Target, a glutaredoxin from an Alphaproteobacteria bacterium: MNENNKVVIYTSSLCGFCYKAKVLLSNYDIEFTEINIDNDYDKRTEMILKANGKTTVPQIFLGSEHIGGCDDLYELARENKLEIFNN

Starting minibinder: RSYDEVLDEIKEVIPVIYPEMYPYDEDAGYYGEDTAESFVIVILEEDREEALAFVDHQIRNVERLKRQSDDPERYERMLELLYELRELIRRQ

The predicted pose of the binder on its target:
């Protein structure tokens, strides 16, 4: 068992790409923790620091690894690499 | 009102209600860096059923924000626009 392979996604409301990323994760039965940054300056700052200064949503992490945004997640899916998220 | 007119107004209202989380990178349209652009892209590129599900999802999000806010009035215009958009999609 590897409990360090937790998937975390930072989101905001009204964000279309956040919605699409969550749909993709759900379609692969990948459990994830959503951290919504709406009106939450501390969570927004946390995201920016972890994403090496990126200020946009979504930002997706697998454990300590920064996966990137929606496009990066969809690219992994096209390459059949999302199986690592289920372990 | 037309579909495009409602979407244009939604794009204008988004940064007004979320100024601290809306980055000013107006060149980033393709990479999910602009919430307003990505909202419009989902509406325009997904089928009718997915667009409706997305709008319903966003209505729930804004209703939650309004319930949690000390200034619930700031969300009312966005809800009106989302309700109007949902009706326009249903009529297609």
């Amino acid at each position: 068992m590897n409990e360090n392979n937790k998937v975390v996604i930072y989101t905001s409301s009204l964000c279309g790409f956040c919605y699409k990323a969550k749909v993709l994760l759900s379609n692969y039965d990948i459990e994830f923790t959503e951290i919504n940054i709406d009106n939450d300056y501390d969570k927004r700052t946390e995201m920016i620091l972890k994403a090496n200064g990126k200020t946009t949503v979504p930002q997706i992490f697998l454990g300590s690894e920064h996966i990137g945004g929606c496009d990066d997640l969809y690219e992994l899916a096209r390459e059949n690499k999302l199986e690592i998220f289920n372990n | 009102r037309s579909y495009d007119e409602v979407l244009d107004e939604i794009k204008e209202v988004i940064p007004v209600i979320y100024p601290e989380m809306y980055p000013y990178d107006e060149d980033a349209g393709y990479y999910g860096e602009d919430t307003a652009e990505s909202f419009v892209i989902v509406i325009l590129e997904e089928d009718r059923e997915e667009a409706l599900a997305f709008v319903d999802h966003q209505i729930r999000n804004v209703e939650r924000l309004k319930r949690q806010s000390d200034d619930p009035e700031r969300y009312e215009r966005m809800l009106e626009l989302l309700y109007e958009l949902r009706e326009l999609i249903r009529r297609q």

The site centred on the target's S12–S13–L14–C15 loop, flanked by helical G16, F17, Y19 and K20 and the loop carrying D38 and N39. Binder helices 2 and 3 made most of the starting contacts. All structures and binding effects here are model predictions, and experiments might disagree.

The first mutant was H57->Y, where the helix 3 histidine had rested on target Y19. It seemed to help predicted binding and became the current lead. The pose shifted, and the tyrosine hydrogen-bonded to target K22 and E34, probably thanks to its longer reach.

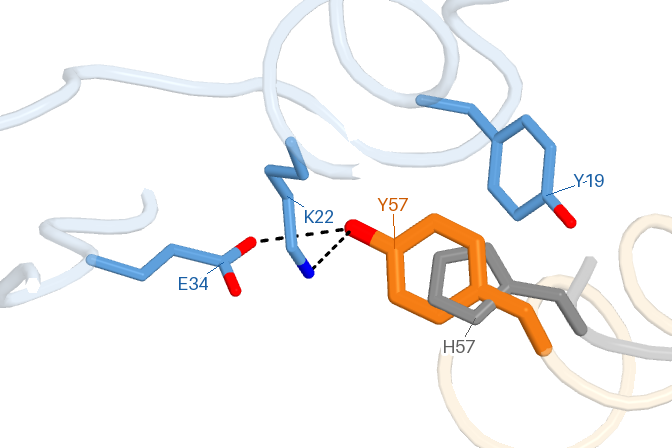
H57->Y near target Y19, K22 and E34, with the old side chain gray, the new one orange and target residues blue. These views use one predicted model apiece and draw its polar contacts as dashes; the discussion ignores those that don't recur across predictions.

M21->Q changed a helix 1 methionine lying against target S13. Predicted affinity declined from the current lead. Glutamine only grazed target N39 and Y41, suggesting that the polar amide packed less well.

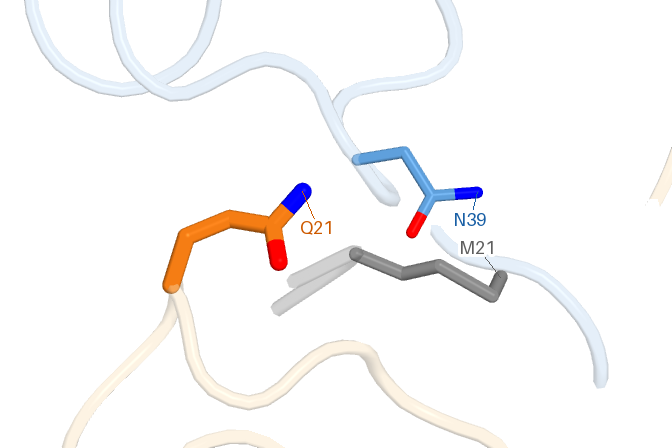
M21->Q near target N39, with the old binder overlaid on the new pose.

Next came Y18->W, Y22->P, F54->D and L65->W. The tyrosines had brushed target S12 and V57 respectively, F54 had covered target G16 and Y19, and L65 had met target D38. The modelled interaction suffered badly. No reliable pose emerged, so contacts could not explain why.

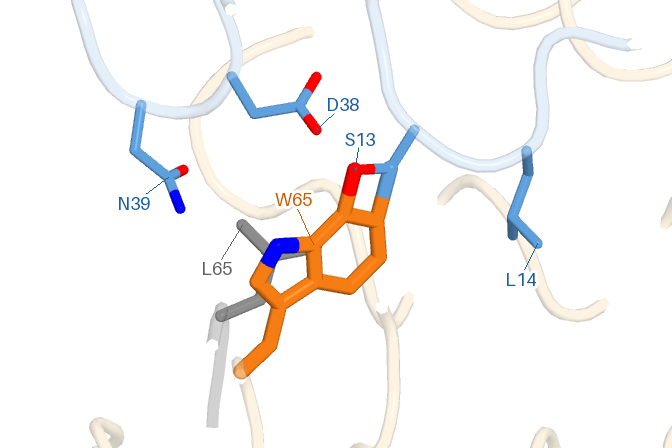
L65->W with target S13, L14, D38 and N39.

I14->L, E20->L, N61->Y and R64->V replaced residues touching, respectively, target L14, N39 (faintly), S13, and both S13 and D38. Predicted binding deteriorated sharply. The new tyrosine hydrogen-bonded to target D38, but valine could not replace the arginine's hydrogen bond and salt bridge. Binder F39 and V62 also left target L14, and either loss may have mattered.

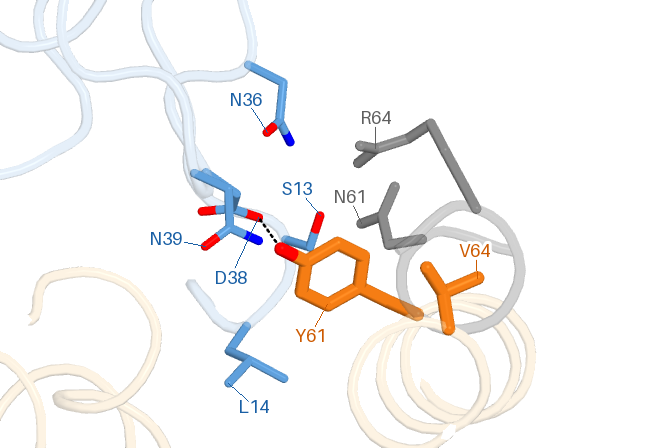
N61->Y and R64->V with target S13, L14, N36, D38 and N39.

I41->V shortened a helix 2 side chain resting on target F17. This reduced predicted binding. Valine still reached the ring, perhaps covering less of it, and binder R64 lost its salt bridge to target D38.

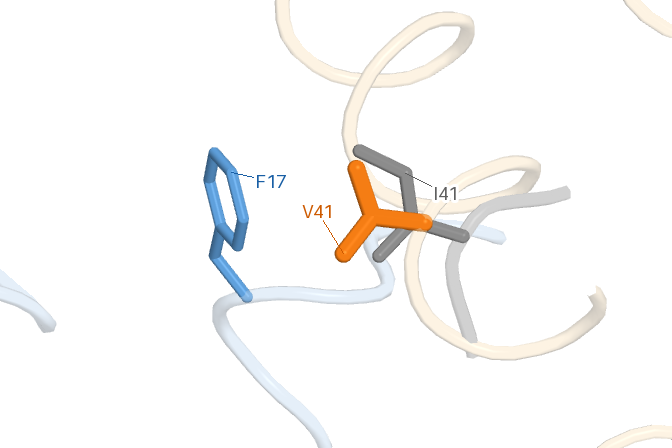
I41->V beside target F17.

Y18->A, S38->Y and N61->T came together. Y18 had skimmed target S12, N61 had touched target S13, and S38 had sat on target G16 and F17, hydrogen-bonding to the G16 backbone. The set seemed to hurt predicted binding greatly. Tyrosine 38 lost that bond and the pose moved, plausibly because the ring was too bulky for such a close approach.

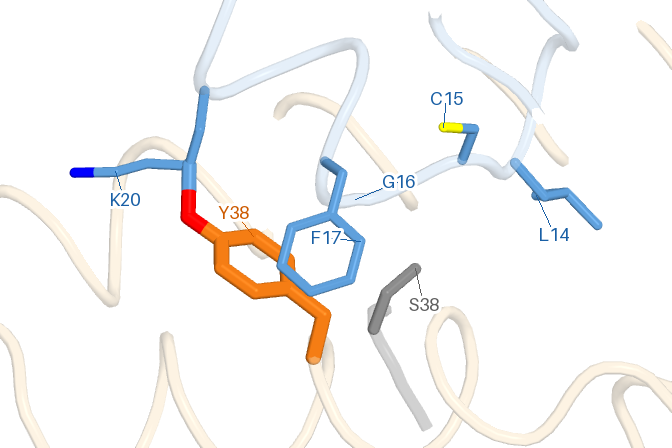
S38->Y with target L14, C15, G16, F17 and K20.

Another mutant combined P23->Y, A53->S, F54->I and Q58->E. P23 had no stable contact, A53 had grazed target Y19, F54 had covered target G16 and Y19, and Q58 had hydrogen-bonded to the target L14 backbone. Predicted affinity stayed about level, and the current lead was kept. Glutamate preserved the backbone bond and isoleucine still met target Y19, which may explain the tolerance.

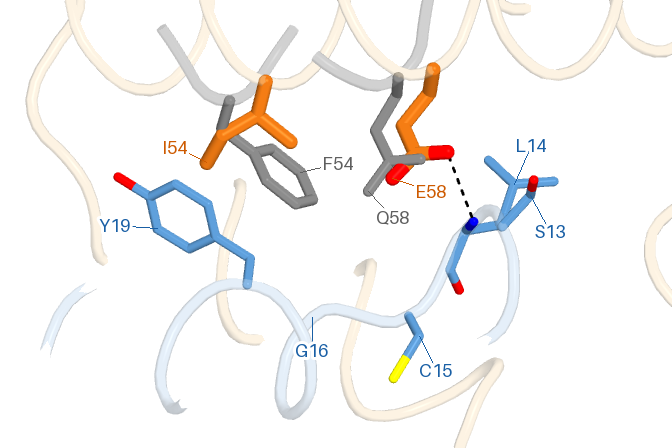
Q58->E and F54->I with target S13, L14, G16 and Y19.

In Y31->W, E46->D, E50->H and L65->M, the old residues had respectively brushed target T55, brushed K20, hydrogen-bonded to Y19 and leaned on D38. The modelled interaction suffered heavily. Aspartate formed a salt bridge with target K20, but the Y19 bond and D38 packing vanished, probably outweighing it.

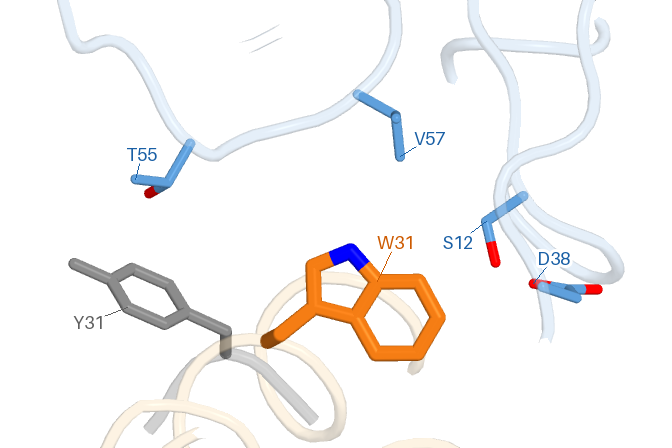
Y31->W with target S12, D38, T55 and V57.

Y22->F, G29->R, I43->V and Q58->I followed. Loop residue Y22 had only skimmed target V57, Q58 had bonded to the target L14 backbone, and the others had no lasting contact. Predicted binding improved, and all four entered the current lead. F22 settled against target I37, D38 and R44, while I58 packed on target L14 without the hydrogen bond. Added nonpolar packing was a likely cause, though no substitution was isolated.

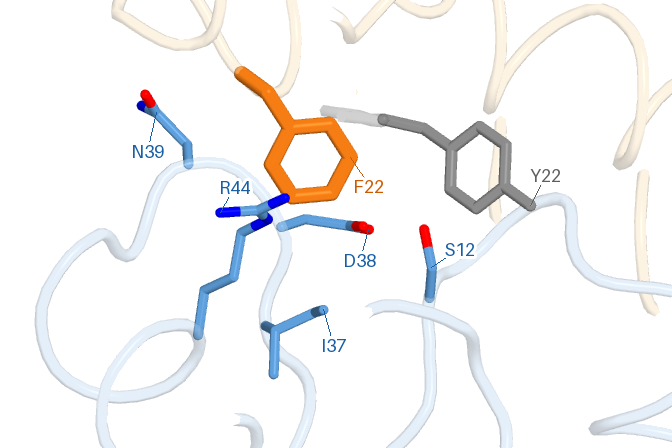
Y22->F with target I37, D38 and R44, the old binder overlaid on the new pose.

F54->V, R64->N and L65->H altered helix 3, where F54 had covered target G16 and Y19, R64 had bonded to target S13, and L65 had grazed target S13 and D38. They greatly reduced predicted binding. Histidine hydrogen-bonded to both S13 and D38, apparently too little compensation when valine scarcely reached its patch and asparagine lost contact.

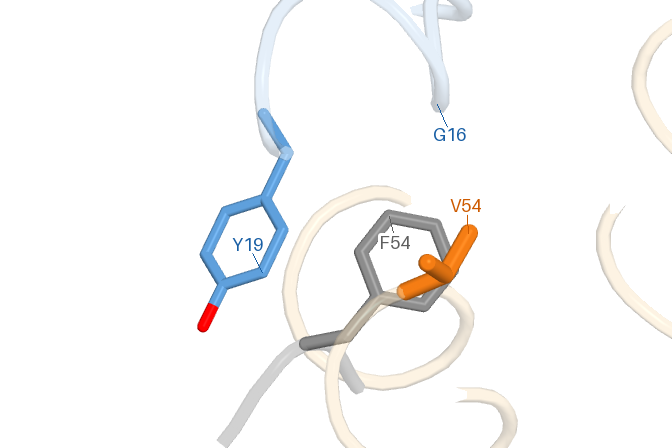
F54->V with target G16 and Y19.

Then came F22->D, D25->I, F54->Y and R64->Q. F22 had lain against target I37, D38 and R44, and D25 had paired with that arginine, while F54 and R64 had held the contacts just described. The combination seemed very damaging to predicted binding. Tyrosine kept the packing at 54, but glutamine lost target S13 and isoleucine gave up the salt bridge. Aspartate 22 paired with target R44 instead, yet sat close to target D38, where repulsion was likely.

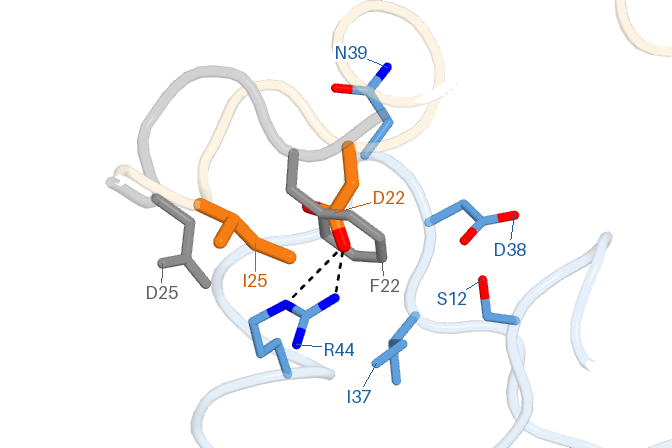
F22->D and D25->I with target I37, D38 and R44.

Y18->Q, F22->I, Y31->W and F54->T replaced aromatics that had contacted, respectively, target S12, the I37 patch, R44 and T55, and G16 and Y19. Predicted affinity fell far below the current lead. Isoleucine lost touch with the target, and the hydrogen bonds to target S12 and R44 disappeared. Tryptophan added packing on target I37, seemingly not enough to offset this.

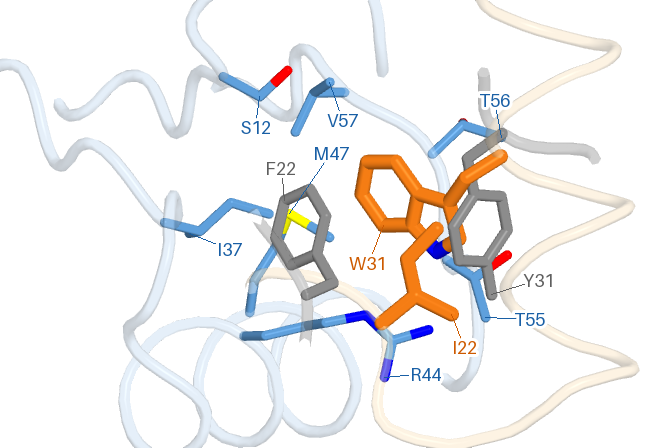
Y31->W and F22->I with target S12, I37, R44 and T55.

Y31->F, T35->V and M78->L were tried together. On helix 2, Y31 had bonded to target R44 and touched T55, and T35 had met target L14. M78 on helix 4 had no stable contact. The modelled interaction benefited, and this became the current lead. F31 nestled among target S12, I37, R44, T55, T56 and V57, V35 covered target L14 and C15, and L78 reached target L14. Shedding two hydroxyls may have eased burial, but the credit belonged to the set.

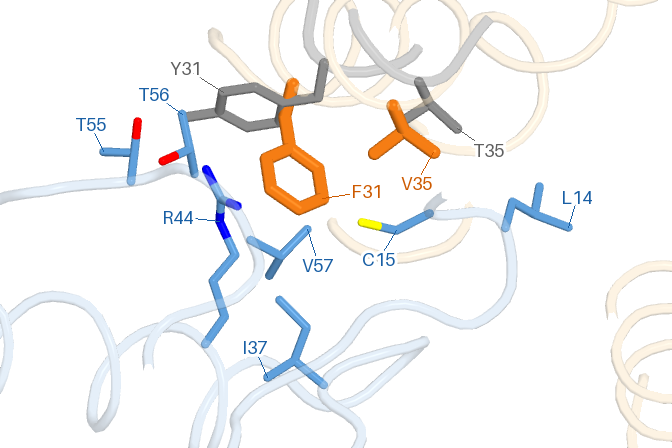
Y31->F and T35->V with target L14, C15, I37, R44 and T55–V57.

D34->S changed a helix 2 residue that had just brushed target T56. Predicted binding persisted essentially unchanged, and the substitution was not kept. Serine made no lasting contact, consistent with a peripheral position.

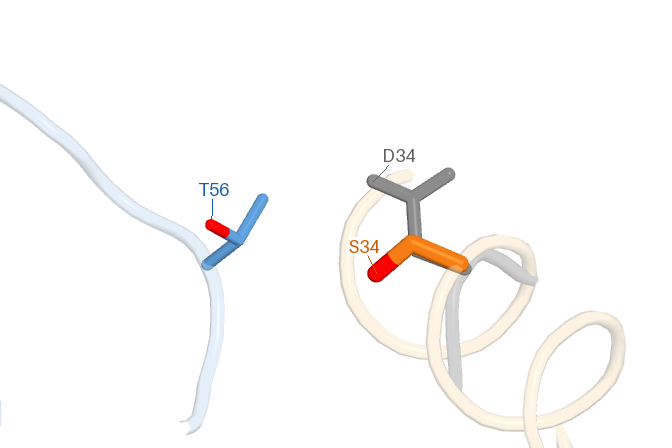
D34->S near target T56.

M21->V, F31->N and F54->N replaced side chains lying on target D38 and N39, in the I37–V57 pocket, and over G16 and Y19, respectively. They sharply reduced predicted binding. Asparagine 54 gained a bond to the target G16 backbone, but asparagine 31 hardly touched the pocket, and that lost packing probably contributed.

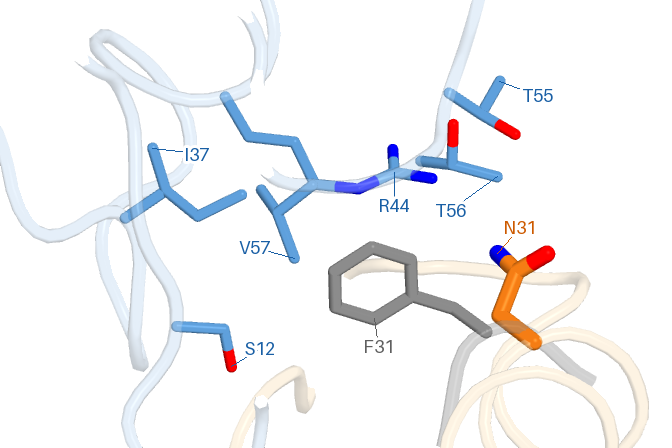
F31->N with target S12, I37, R44 and T55–V57.

In V42->A, E46->D and F54->A, the valine had touched target G16 and K20, the glutamate had paired with K20, and the ring had covered G16 and Y19. The mutant seemed to hurt predicted binding. The salt bridge survived, but alanine 42 lost target K20 and alanine 54 lost target G16, suggesting thinner coverage of that helix.

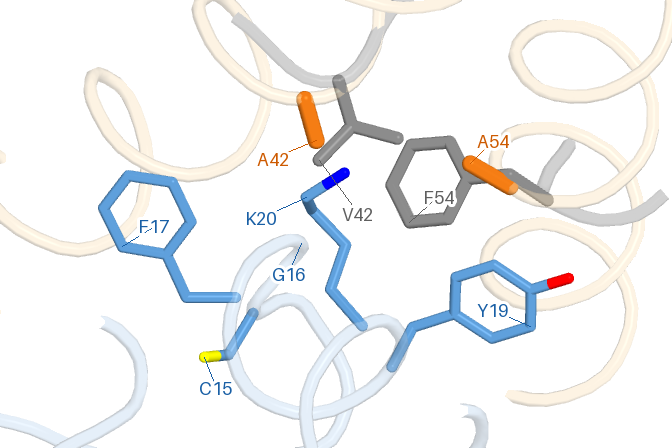
V42->A and F54->A with target G16, Y19 and K20.

Y18->L, F22->D, R64->Y and L65->V replaced residues contacting, respectively, target S12 and L14, the I37/Y41/R44 patch, S13 and D38. Predicted binding deteriorated. Only the new leucine kept a target contact, with L14, and binder F31 slipped off target R44 and T55, so the damage was probably shared.

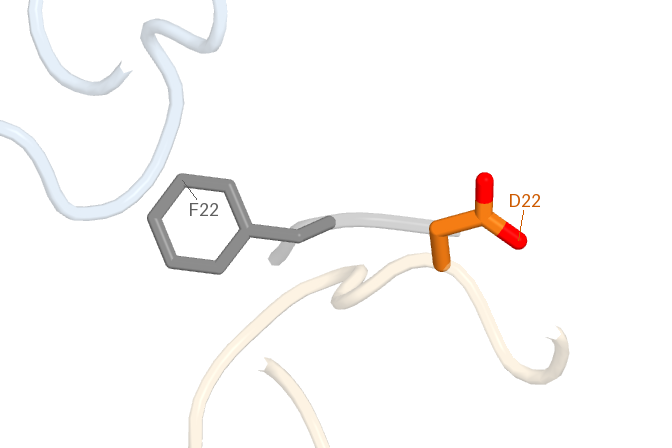
F22->D with the old binder overlaid on the new pose and no target residue near enough to draw.

The best design overall carried H57->Y, Y22->F, G29->R, I43->V, Q58->I, Y31->F, T35->V and M78->L. It had a confidently modelled interface and was predicted to bind far better than the start.

Final sequence: RSYDEVLDEIKEVIPVIYPEMFPYDEDARYFGEDVAESFVIVVLEEDREEALAFVDYIIRNVERLKRQSDDPERYERLLELLYELRELIRRQ

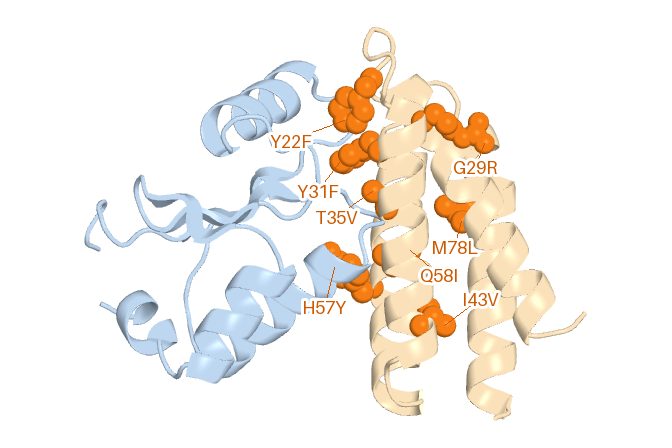
The final complex, with the target pale blue, the binder pale orange and changed side chains as orange spheres.

Overall, the predictions favored surrounding target L14 with nonpolar side chains (binder I14, V35, I58 and L78) and placing phenylalanines at binder 22 and 31 against target I37 and R44. Along the target's G16–K22 stretch, they favored a small hydrogen-bonding S38, isoleucine over valine at 41, valine at 42, a sizeable hydrophobe at 54 and tyrosine at 57. Methionine beat glutamine at 21. The preferred polar rim paired binder Y18 with target S12, D25 with R44, E46 with K20, E50 with Y19, and N61 and R64 with S13.

The predictions argued against bulk at binder 38, an acid at 22 near target D38, small or polar replacements at 31 and 54, and replacing R64. Most of those warnings came from combined substitutions, so they were less certain than the single-substitution results at 21, 41 and 57.